# Engineering an antibody Fv against a DUF3343 protein

A lysine near the end of a helix, with a second lysine beside it, marks the site on the target, a DUF3343 domain-containing protein from Eubacteriales. The binder is an antibody Fv, numbered sequentially along each chain. All structures and binding effects are computed rather than measured, and they may be mistaken.

Target sequence: MEYLATFHTHMGAINYNRYLKKIGVRAEILPVPRKYSSNCGIAVKFCTEQDIQTIINEDMEKVFLLIDGEERLIYQNEQ

Starting design: VH: QVQLQQSDAELVKPGASVKISCKASGYTFTNGHMHWAKQKPEQGLEWIGYISPRLNIVKYNEKFKGKATLTADKSSSTAYMQLNSLTSEDSAVYFCKRIPVEHWGQGTTLTVSS VL: DIQMTQSPASLSVSVGETVTITCRASENIEENLAWYQQKQGKSPQLLVYAADDLEDGVPSRFSGSGSGTQYSLKINSLQSEDFGSYYCQHYYKFTATFGGGTRLEIK

Structure prediction before any mutation:
């Protein structure tokens, strides 16, 4: 499954990308698409078959499941 | 700063169980994962598994399924590893380690008497 | 299970020398490889992840390389604080196995 995560800070996105590298999840840092509301200008796109709930952390703002050209919000940090 | 304080060394009899603790401070306990590793004297390290404390979701090394049980208590910021049906092969130093910002506990020595 | 073969098992060298430690995986691990340093009586510390990414705060004299099944840690111009044990670890497909370790001793 493919996901897009947005973050509260640039450092949060960079740290999450490093985290994904440390657990063997391929990831891409990219500019946040205009249609997403975000506190910072970078996002992380990644693919995994692992239960997404095991790899969500508090640095994330929102996580979208990307399926068939659509996106579904599956997590939002209420902080 | 960040500290992972593990429980004291244990001397136990074969067949018993033990519960090793890892108390976290200096960061948000629910941020990231807590891993556990085993190291026998003058031998390499073995990965046991991890827990996501936010949801108490666990992943085990297949070798340790049934031997180890990982839990976490968010209210005390403490991760636990219980080891069951102890034998001399379980005598080792056990470490906890957090990610994504890597920090290790000091290790807990377990001695299973022969 | 993926086996990790680490060599050499021990190495005796002088300060200022360059050292290379190797790990071979029994199958392709797609660069999901870490290197750890462990001083006697202490916990391990991460040096390198993803085969060639240096952990923050690790001196640049450390470098990792490799792909597929063959990986190396290189230490340029050894310092006295670099002596100790070194371990590779794969973390391919959410499993992990450590190599047997390399003890780096002062000559």
């Amino acid at each position: 499954m493919e996901y897009l995560a947005t973050f509260h800070t640039h450092m949060g996105a960079i740290n999450y990308n490093r985290y994904l590298k440390k657990i063997g999840v391929r990831a891409e840092i990219l500019p946040v698409p205009r249609k997403y509301s975000s506190n910072c200008g970078i996002a992380v796109k990644f693919c995994t078959e692992q239960d997404i709930q095991t790899i969500i952390n508090e640095d994330m703002e929102k996580v979208f499941l990307l399926i068939d050209g659509e996106e579904r919000l599956i997590y939002q940090n209420e902080q | 700063q960040v500290q992972l304080q593990q429980s004291d060394a244990e001397l136990v009899k074969p067949g018993a169980s033990v519960k090793i603790s890892c108390k976290a401070s200096g960061y948000t306990f629910t941020n990231g994962h807590m891993h556990w590793a085993k190291q026998k004297p003058e031998q390499g390290l073995e990965w046991i598994g991890y827990i996501s404390p936010r949801l108490n979701i666990v992943k085990y090394n297949e070798k340790f399924k049934g031997k180890a049980t990982l839990t976490a208590d968010k209210s005390s910021s403490t991760a636990y590893m219980q080891l069951n049906s102890l034998t001399s092969e379980d005598s080792a130093v056990y470490f906890c380690k957090r990610i994504p910002v890597e920090h290790w506990g000091q290790g807990t020595t377990l001695t299973v008497s022969s | 299970d993926i086996q990790m073969t680490q060599s050499p098992a021990s190495l005796s060298v002088s300060v200022g020398e360059t050292v290379t430690i190797t790990c071979r995986a029994s199958e392709n691990i797609e660069e999901n490889l870490a290197w750890y340093q462990q001083k006697q009586g202490k916990s391990p510390q991460l040096l390198v992840y993803a085969a060639d990414d240096l952990e923050d705060g690790v001196p640049s004299r450390f470098s990792g390389s490799g792909s597929g099944t063959q990986y190396s840690l290189k230490i340029n111009s050894l310092q006295s604080e670099d002596f100790g044990s070194y371990y590779c670890q794969h973390y391919y497909k959410f499993t992990a196995t450590f190599g047997g370790g390399t003890r780096l001793e002062i000559k």

That lysine, target K21, forms a salt bridge with light-chain D53, while light-chain E55 and D56 pair with target K22 and R18. Light-chain Y49 and Y91 lie against both lysines. The heavy chain reaches target Y19 and, on another helix, Q53 and T54. Each step mutates the running best, initially the starting design.

Step 1. For predicted binding, heavy-chain R54→G with light-chain F94→L is harmful. R54, in CDR-H2, only grazes target Q53, I56 and Y75, and glycine keeps no steady contact. In CDR-L3, F94 rests against target I23, V25 and Q50, whereas leucine reaches only Q50. Both mutations give up contact, so either could be responsible.

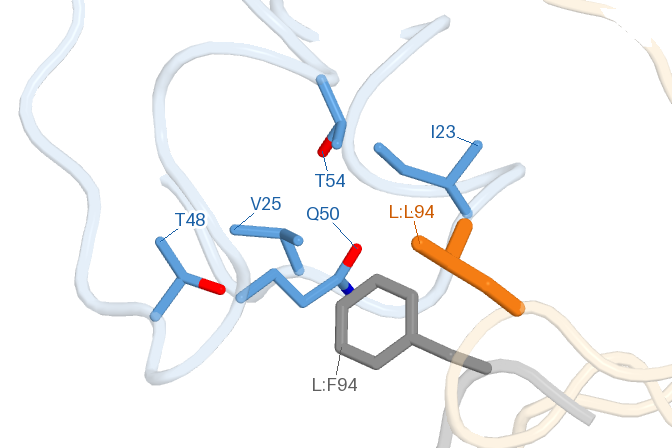
Light-chain F94→L near target I23, V25 and Q50, with the old side chain gray, the new one orange and target residues blue. These views use one predicted model apiece and draw its polar contacts as dashes; the text follows the consensus of the predictions, so the two can differ.

Step 2. Predicted binding after heavy-chain R54→D and light-chain D53→R is far worse than that of the running best. The variant cannot be placed reliably on the target. Arginine in CDR-L2 replaces the acidic partner of target K21 with a like charge, a plausible cause, although the charge reversal at heavy-chain 54 may contribute.

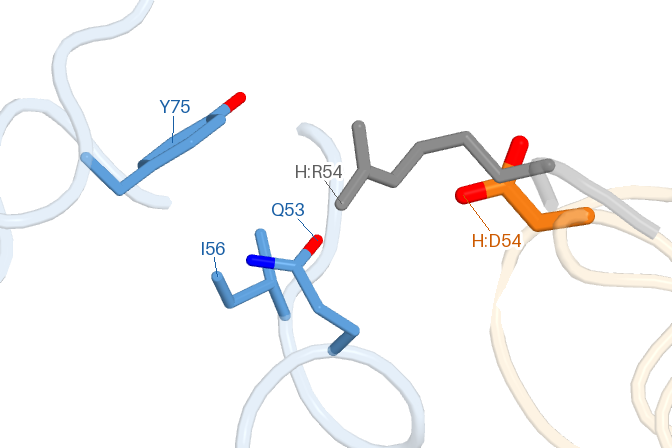
Heavy-chain R54→D with target Q53, I56 and Y75.

Step 3. Heavy-chain R54→K and light-chain Y91→G, placed in the running best, shift predicted binding very unfavorably. No dependable complex emerges. Y91, in CDR-L3, hydrogen-bonds to the backbone of target K21 and covers K22, I23 and G24. Glycine can do neither, which seems more serious than exchanging one basic residue for another at the periphery.

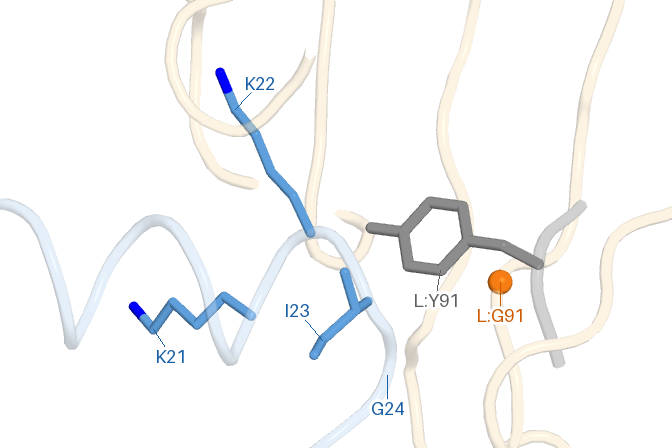
Light-chain Y91→G with target K21, K22, I23 and G24.

Step 4. The variant with heavy-chain G32→E and light-chain Y91→R is predicted to bind far less avidly than the running best. Its position on the target is uncertain. Arginine offers length and hydrogen-bond donors, but it lacks the tyrosine ring and brings positive charge toward the target lysines. G32, in CDR-H1, has no steady target contact, though a glutamate there could disturb the loop.

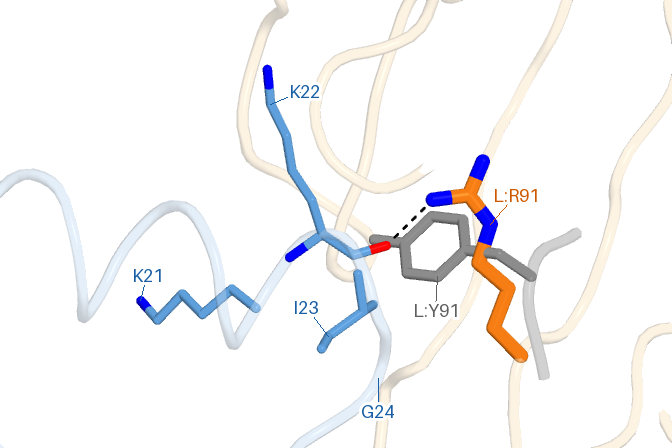
Light-chain Y91→R beside target residues K21 to G24.

Step 5. Should heavy-chain I57→V and light-chain F94→H be adopted, the target is expected to be held about equally tightly. Valine preserves the CDR-H2 contact with target T54. Histidine keeps Q50 but loses I23 and V25, while heavy-chain N31 gains contact with target N57. The wider reach of phenylalanine appears dispensable here. The running best is unchanged.

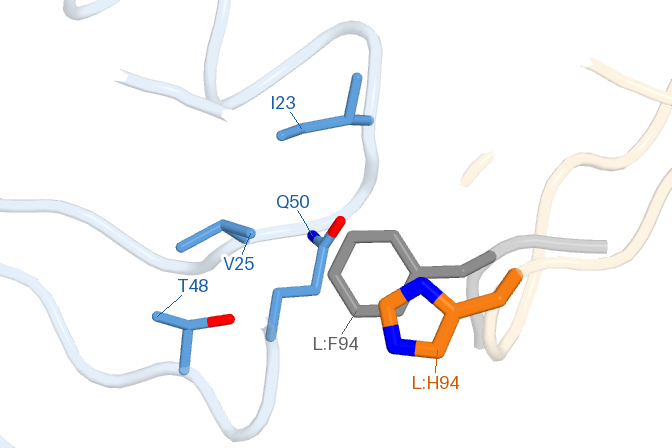
Light-chain F94→H with target I23, V25 and Q50.

Step 6. With heavy-chain R54→V and light-chain Y91→W, predicted affinity is greatly diminished versus the running best. No binding arrangement is convincing. Tryptophan is aromatic, but it is bulkier than tyrosine and lacks the hydroxyl, so it may fit poorly against the backbone of target K21. Valine also shortens heavy-chain 54, and its share of the effect is unknown.

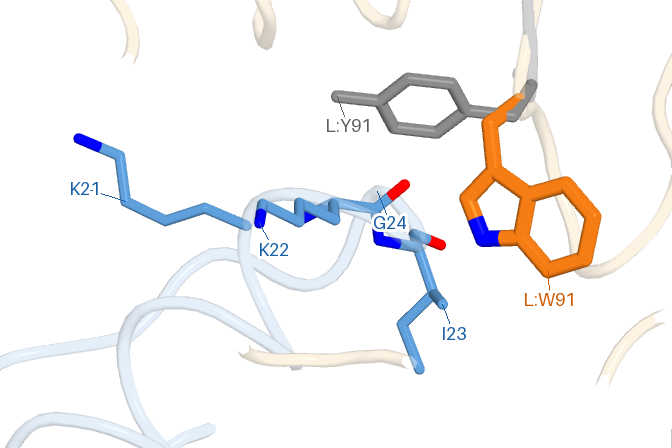
Light-chain Y91→W against target K21, K22, I23 and G24.

Step 7. For predicted binding, light-chain E30→W with Y49→D is very harmful. The model finds no trustworthy placement. The CDR-L1 mutation removes a salt bridge to target R26, and the framework mutation removes the ring lying against target K21 and K22. Aspartate complements lysine in charge but offers little surface for its hydrocarbon stem. Either loss could matter.

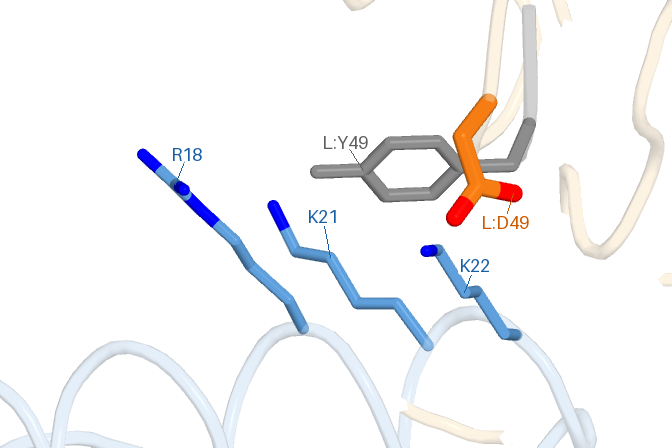
Light-chain Y49→D, laid onto the earlier design's pose, with target R18, K21 and K22.

Step 8. Predicted binding after heavy-chain Y50→D and L55→N is better than that of the running best. In CDR-H2, Y50 only brushes target Q50, and aspartate makes no steady contact. L55 rests on target Q53, whereas asparagine lightly meets Q53 and T54. These contacts do not explain the gain, but changes elsewhere may: heavy-chain H33 settles against target Y19 and heavy-chain K59 hydrogen-bonds to Q50, although light-chain F94 leaves I23. Both mutations are carried forward.

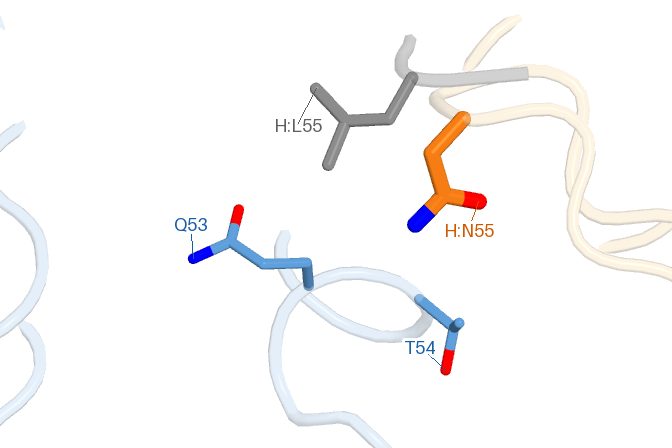
Heavy-chain L55→N with target Q53 and T54.

Step 9. Heavy-chain P100→T and light-chain N32→P, placed in the running best, shift predicted binding unfavorably. Threonine in CDR-H3 still contacts target Y19, but the backbone hydrogen bond to K22 disappears, perhaps because proline holds the loop in the shape it requires. Heavy-chain H33 also loses its close fit to Y19, while heavy-chain I99 gains K22. Light-chain 32 touches target G24 both before and after.

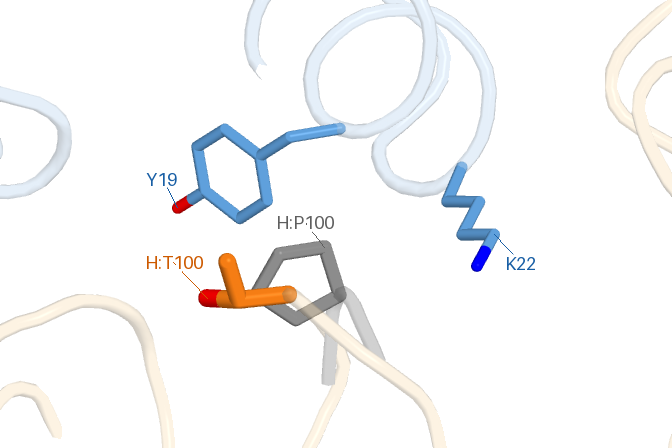
Heavy-chain P100→T with target Y19 and K22.

Step 10. The variant with heavy-chain T28→I and S52→W is predicted to bind far less avidly than the running best. T28, in CDR-H1, hydrogen-bonds to target E58, which nonpolar isoleucine only skims. In CDR-H2, the small S52 fits against target T54, whereas tryptophan meets Q53 and I56 instead. A new contact between heavy-chain I99 and target Y19 does not compensate for what may be a lost polar bond, crowding, or both.

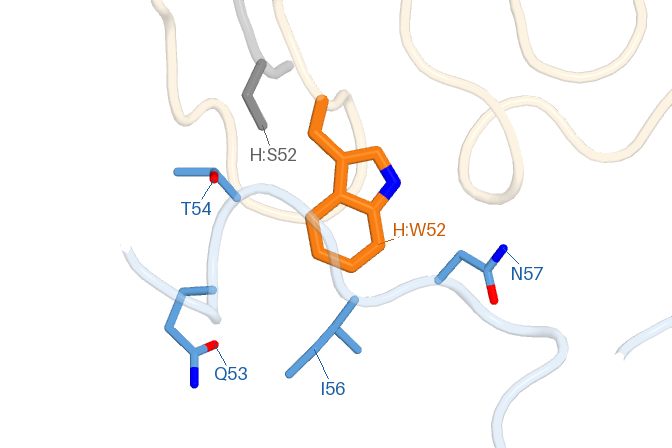
Heavy-chain S52→W with target Q53, T54, I56 and N57.

Step 11. Should heavy-chain E102→S and light-chain D53→G be adopted, the target is expected to be held much more weakly. The complex is poorly defined. E102, in CDR-H3, only just reaches target K22, while D53 bridges to K21, so both mutations remove negative charge near the lysines. Together with step 2, this suggests that the D53 salt bridge matters even when no repelling charge replaces it.

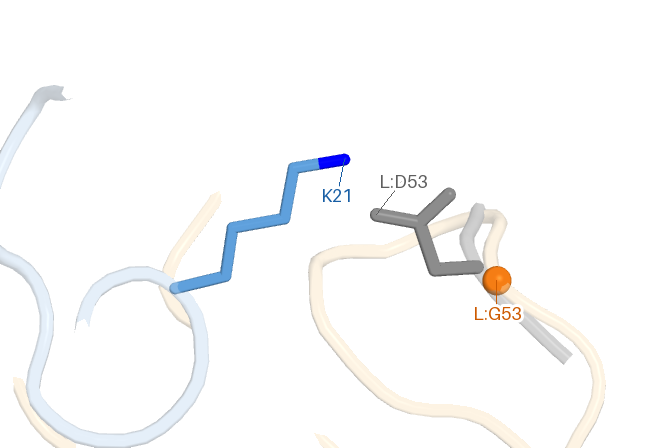
Light-chain D53→G, laid onto the earlier design's pose, with target K21.

Step 12. With heavy-chain T28→N and I57→R, predicted affinity is retained at about the level of the running best. Asparagine preserves the hydrogen bond to target E58. Arginine keeps the contacts of isoleucine with target D51 and T54 and adds a salt bridge to D51, while heavy-chain N31 gains N57. These additions bring no evident benefit, possibly because water competes for exposed charges. Neither mutation is kept.

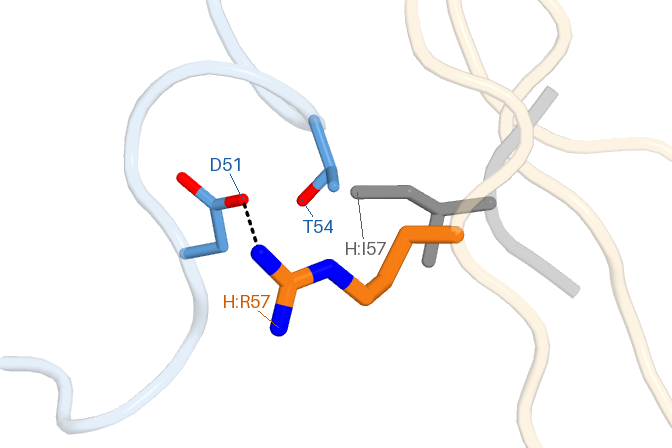
Heavy-chain I57→R with target D51 and T54.

Step 13. For predicted binding, light-chain Y49→Q with E55→N is very harmful. The variant finds no reliable seat on the target. In the running best, Y49 lies against target R18, K21 and K22, and E55 in CDR-L2 forms a salt bridge with K22. Neutral amides can hydrogen-bond but supply neither ring nor charge, so K22 probably loses two kinds of support together.

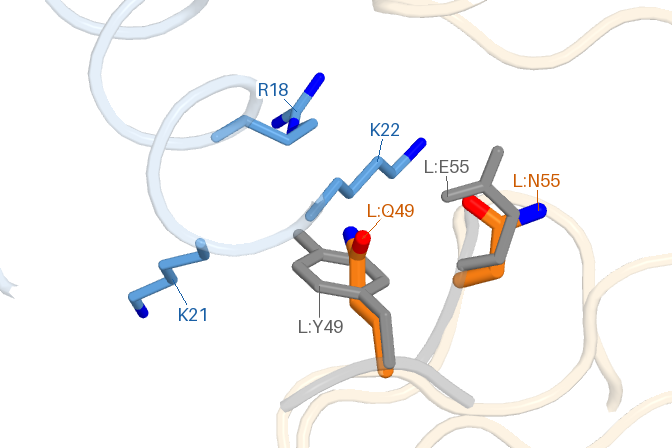
Light-chain Y49→Q and E55→N, laid onto the earlier design's pose, with target R18, K21 and K22.

Step 14. Predicted binding after light-chain Y49→D and F94→R is far worse than that of the running best. Again the placement is uncertain. Arginine puts a charge where F94 touches target V25 and Q50, which may be costly. However, Y49→D accompanies a large loss here and in step 7, with different partners, so suspicion falls on the missing tyrosine.

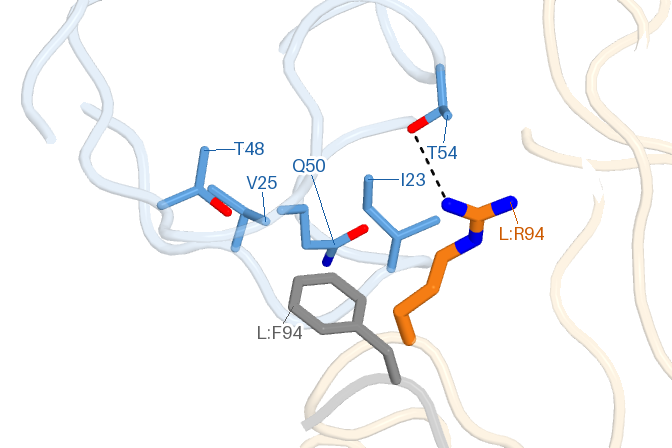
Light-chain F94→R with target I23, V25 and Q50.

Step 15. Heavy-chain I99→D and light-chain Y91→L, placed in the running best, shift predicted binding very unfavorably. Leucine loses the hydrogen bond to the backbone of target K21 and makes only glancing contact with K22 and I23. CDR-H3 position 99 goes from brushing target I23 to resting on Y19, while heavy-chain H33 loses its fit there. New contacts with target E49, T54 and N57 do not make up the difference. Hydrophobicity alone seems insufficient at light-chain 91.

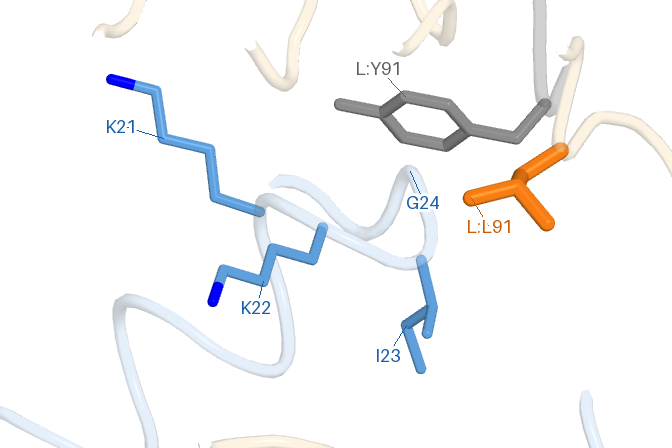
Light-chain Y91→L with target residues K21 to G24.

Step 16. The variant with heavy-chain N55→V and light-chain F94→L is predicted to bind more avidly than the running best. Valine sits firmly against target Q53 and T54, which asparagine only grazes. Heavy-chain R54 now hydrogen-bonds to the side chain and backbone of Q53, and heavy-chain N31 meets N57, although heavy-chain K59 loses its bond to Q50. Leucine keeps target Q50 and gives up V25. Since F94→L also appears in the weaker variant of step 1, the CDR-H2 change is the likelier source of the gain, though it is not isolated. Both mutations are carried forward.

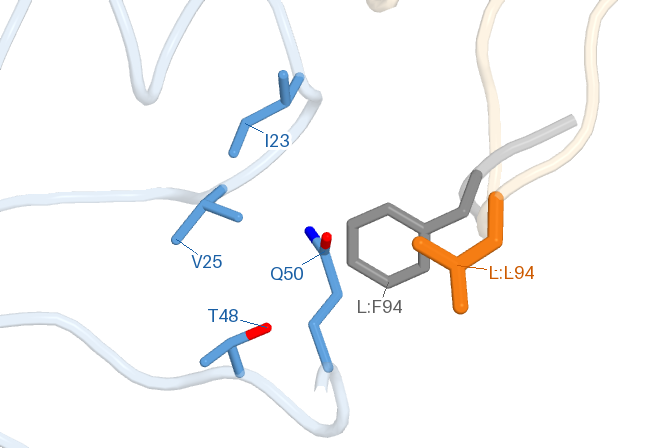
Light-chain F94→L with target I23, V25 and Q50.

Step 17. Should heavy-chain P100→F and light-chain Y49→G be adopted, the target is expected to be held much more weakly. No credible complex is obtained. Glycine strips away the ring beside target K21 and K22. Phenylalanine replaces the compact proline that contacts target Y19 and bonds to K22 through its backbone, so both sets of contacts around K22 may suffer.

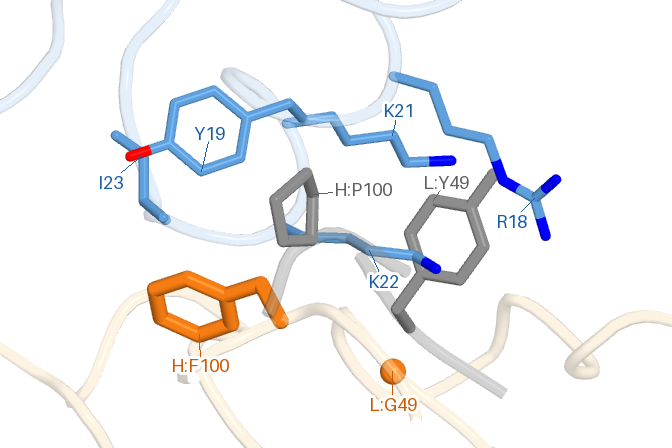
Heavy-chain P100→F and light-chain Y49→G with target Y19, K21 and K22.

Step 18. With heavy-chain S52→H and light-chain Y49→H, predicted affinity is greatly diminished versus the running best. H52 keeps contact with target T54 and adds a hydrogen bond to its backbone, and light-chain N32 gains G24. However, the smaller ring of H49 reaches target K22 without K21. Heavy-chain T28 and N31 also lose their hydrogen bonds to target E58, and N31 leaves N57, suggesting that the fit shifts well beyond the mutated positions.

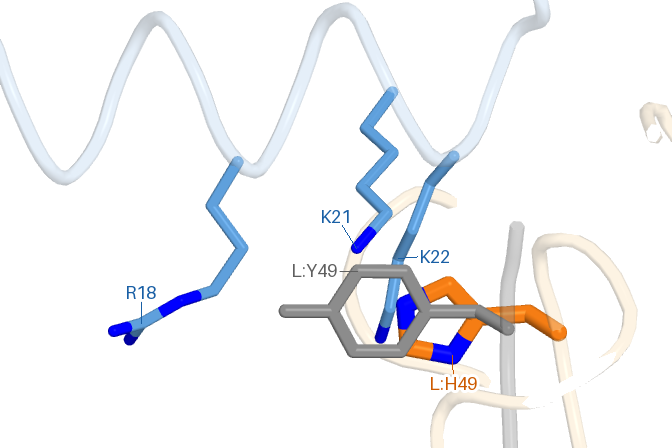
Light-chain Y49→H with target R18, K21 and K22.

The best design overall is that of step 16. It carries heavy-chain Y50→D and L55→V and light-chain F94→L, has a confidently modelled interface, and is predicted to bind far better than the starting design.

Final design: VH: QVQLQQSDAELVKPGASVKISCKASGYTFTNGHMHWAKQKPEQGLEWIGDISPRVNIVKYNEKFKGKATLTADKSSSTAYMQLNSLTSEDSAVYFCKRIPVEHWGQGTTLTVSS VL: DIQMTQSPASLSVSVGETVTITCRASENIEENLAWYQQKQGKSPQLLVYAADDLEDGVPSRFSGSGSGTQYSLKINSLQSEDFGSYYCQHYYKLTATFGGGTRLEIK

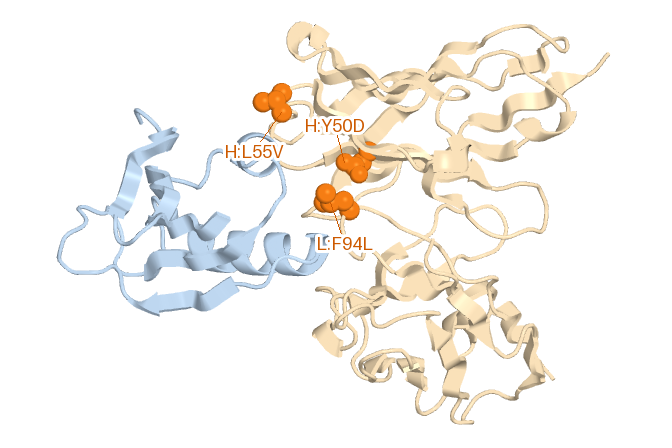
The final complex, with the target pale blue, the binder pale orange and side chains that differ from the start as orange spheres.

The predictions favor a binder that meets the basic helix of the target with both acids and aromatic rings. Light-chain D53, E55 and D56 pair with target K21, K22 and R18, while light-chain Y49 and Y91 cover the lysines and Y91 bonds to the K21 backbone. Every variant replacing either tyrosine, D53 or E55 is predicted to bind far worse, although each carries a second mutation. Heavy-chain H33 and P100 complete this patch at target Y19.

Around target Q53 and T54, the predictions favor compact residues at heavy-chain 52 and 55, here serine and valine, with heavy-chain R54 supplying hydrogen bonds. Target E58 appears to suit a small polar donor such as threonine or asparagine at heavy-chain 28. Heavy-chain 57 and light-chain 94 allow more variety. The changes to avoid are replacing the two tyrosines, removing or reversing the negative charges facing the lysines, exchanging heavy-chain P100 and adding bulk at heavy-chain 52.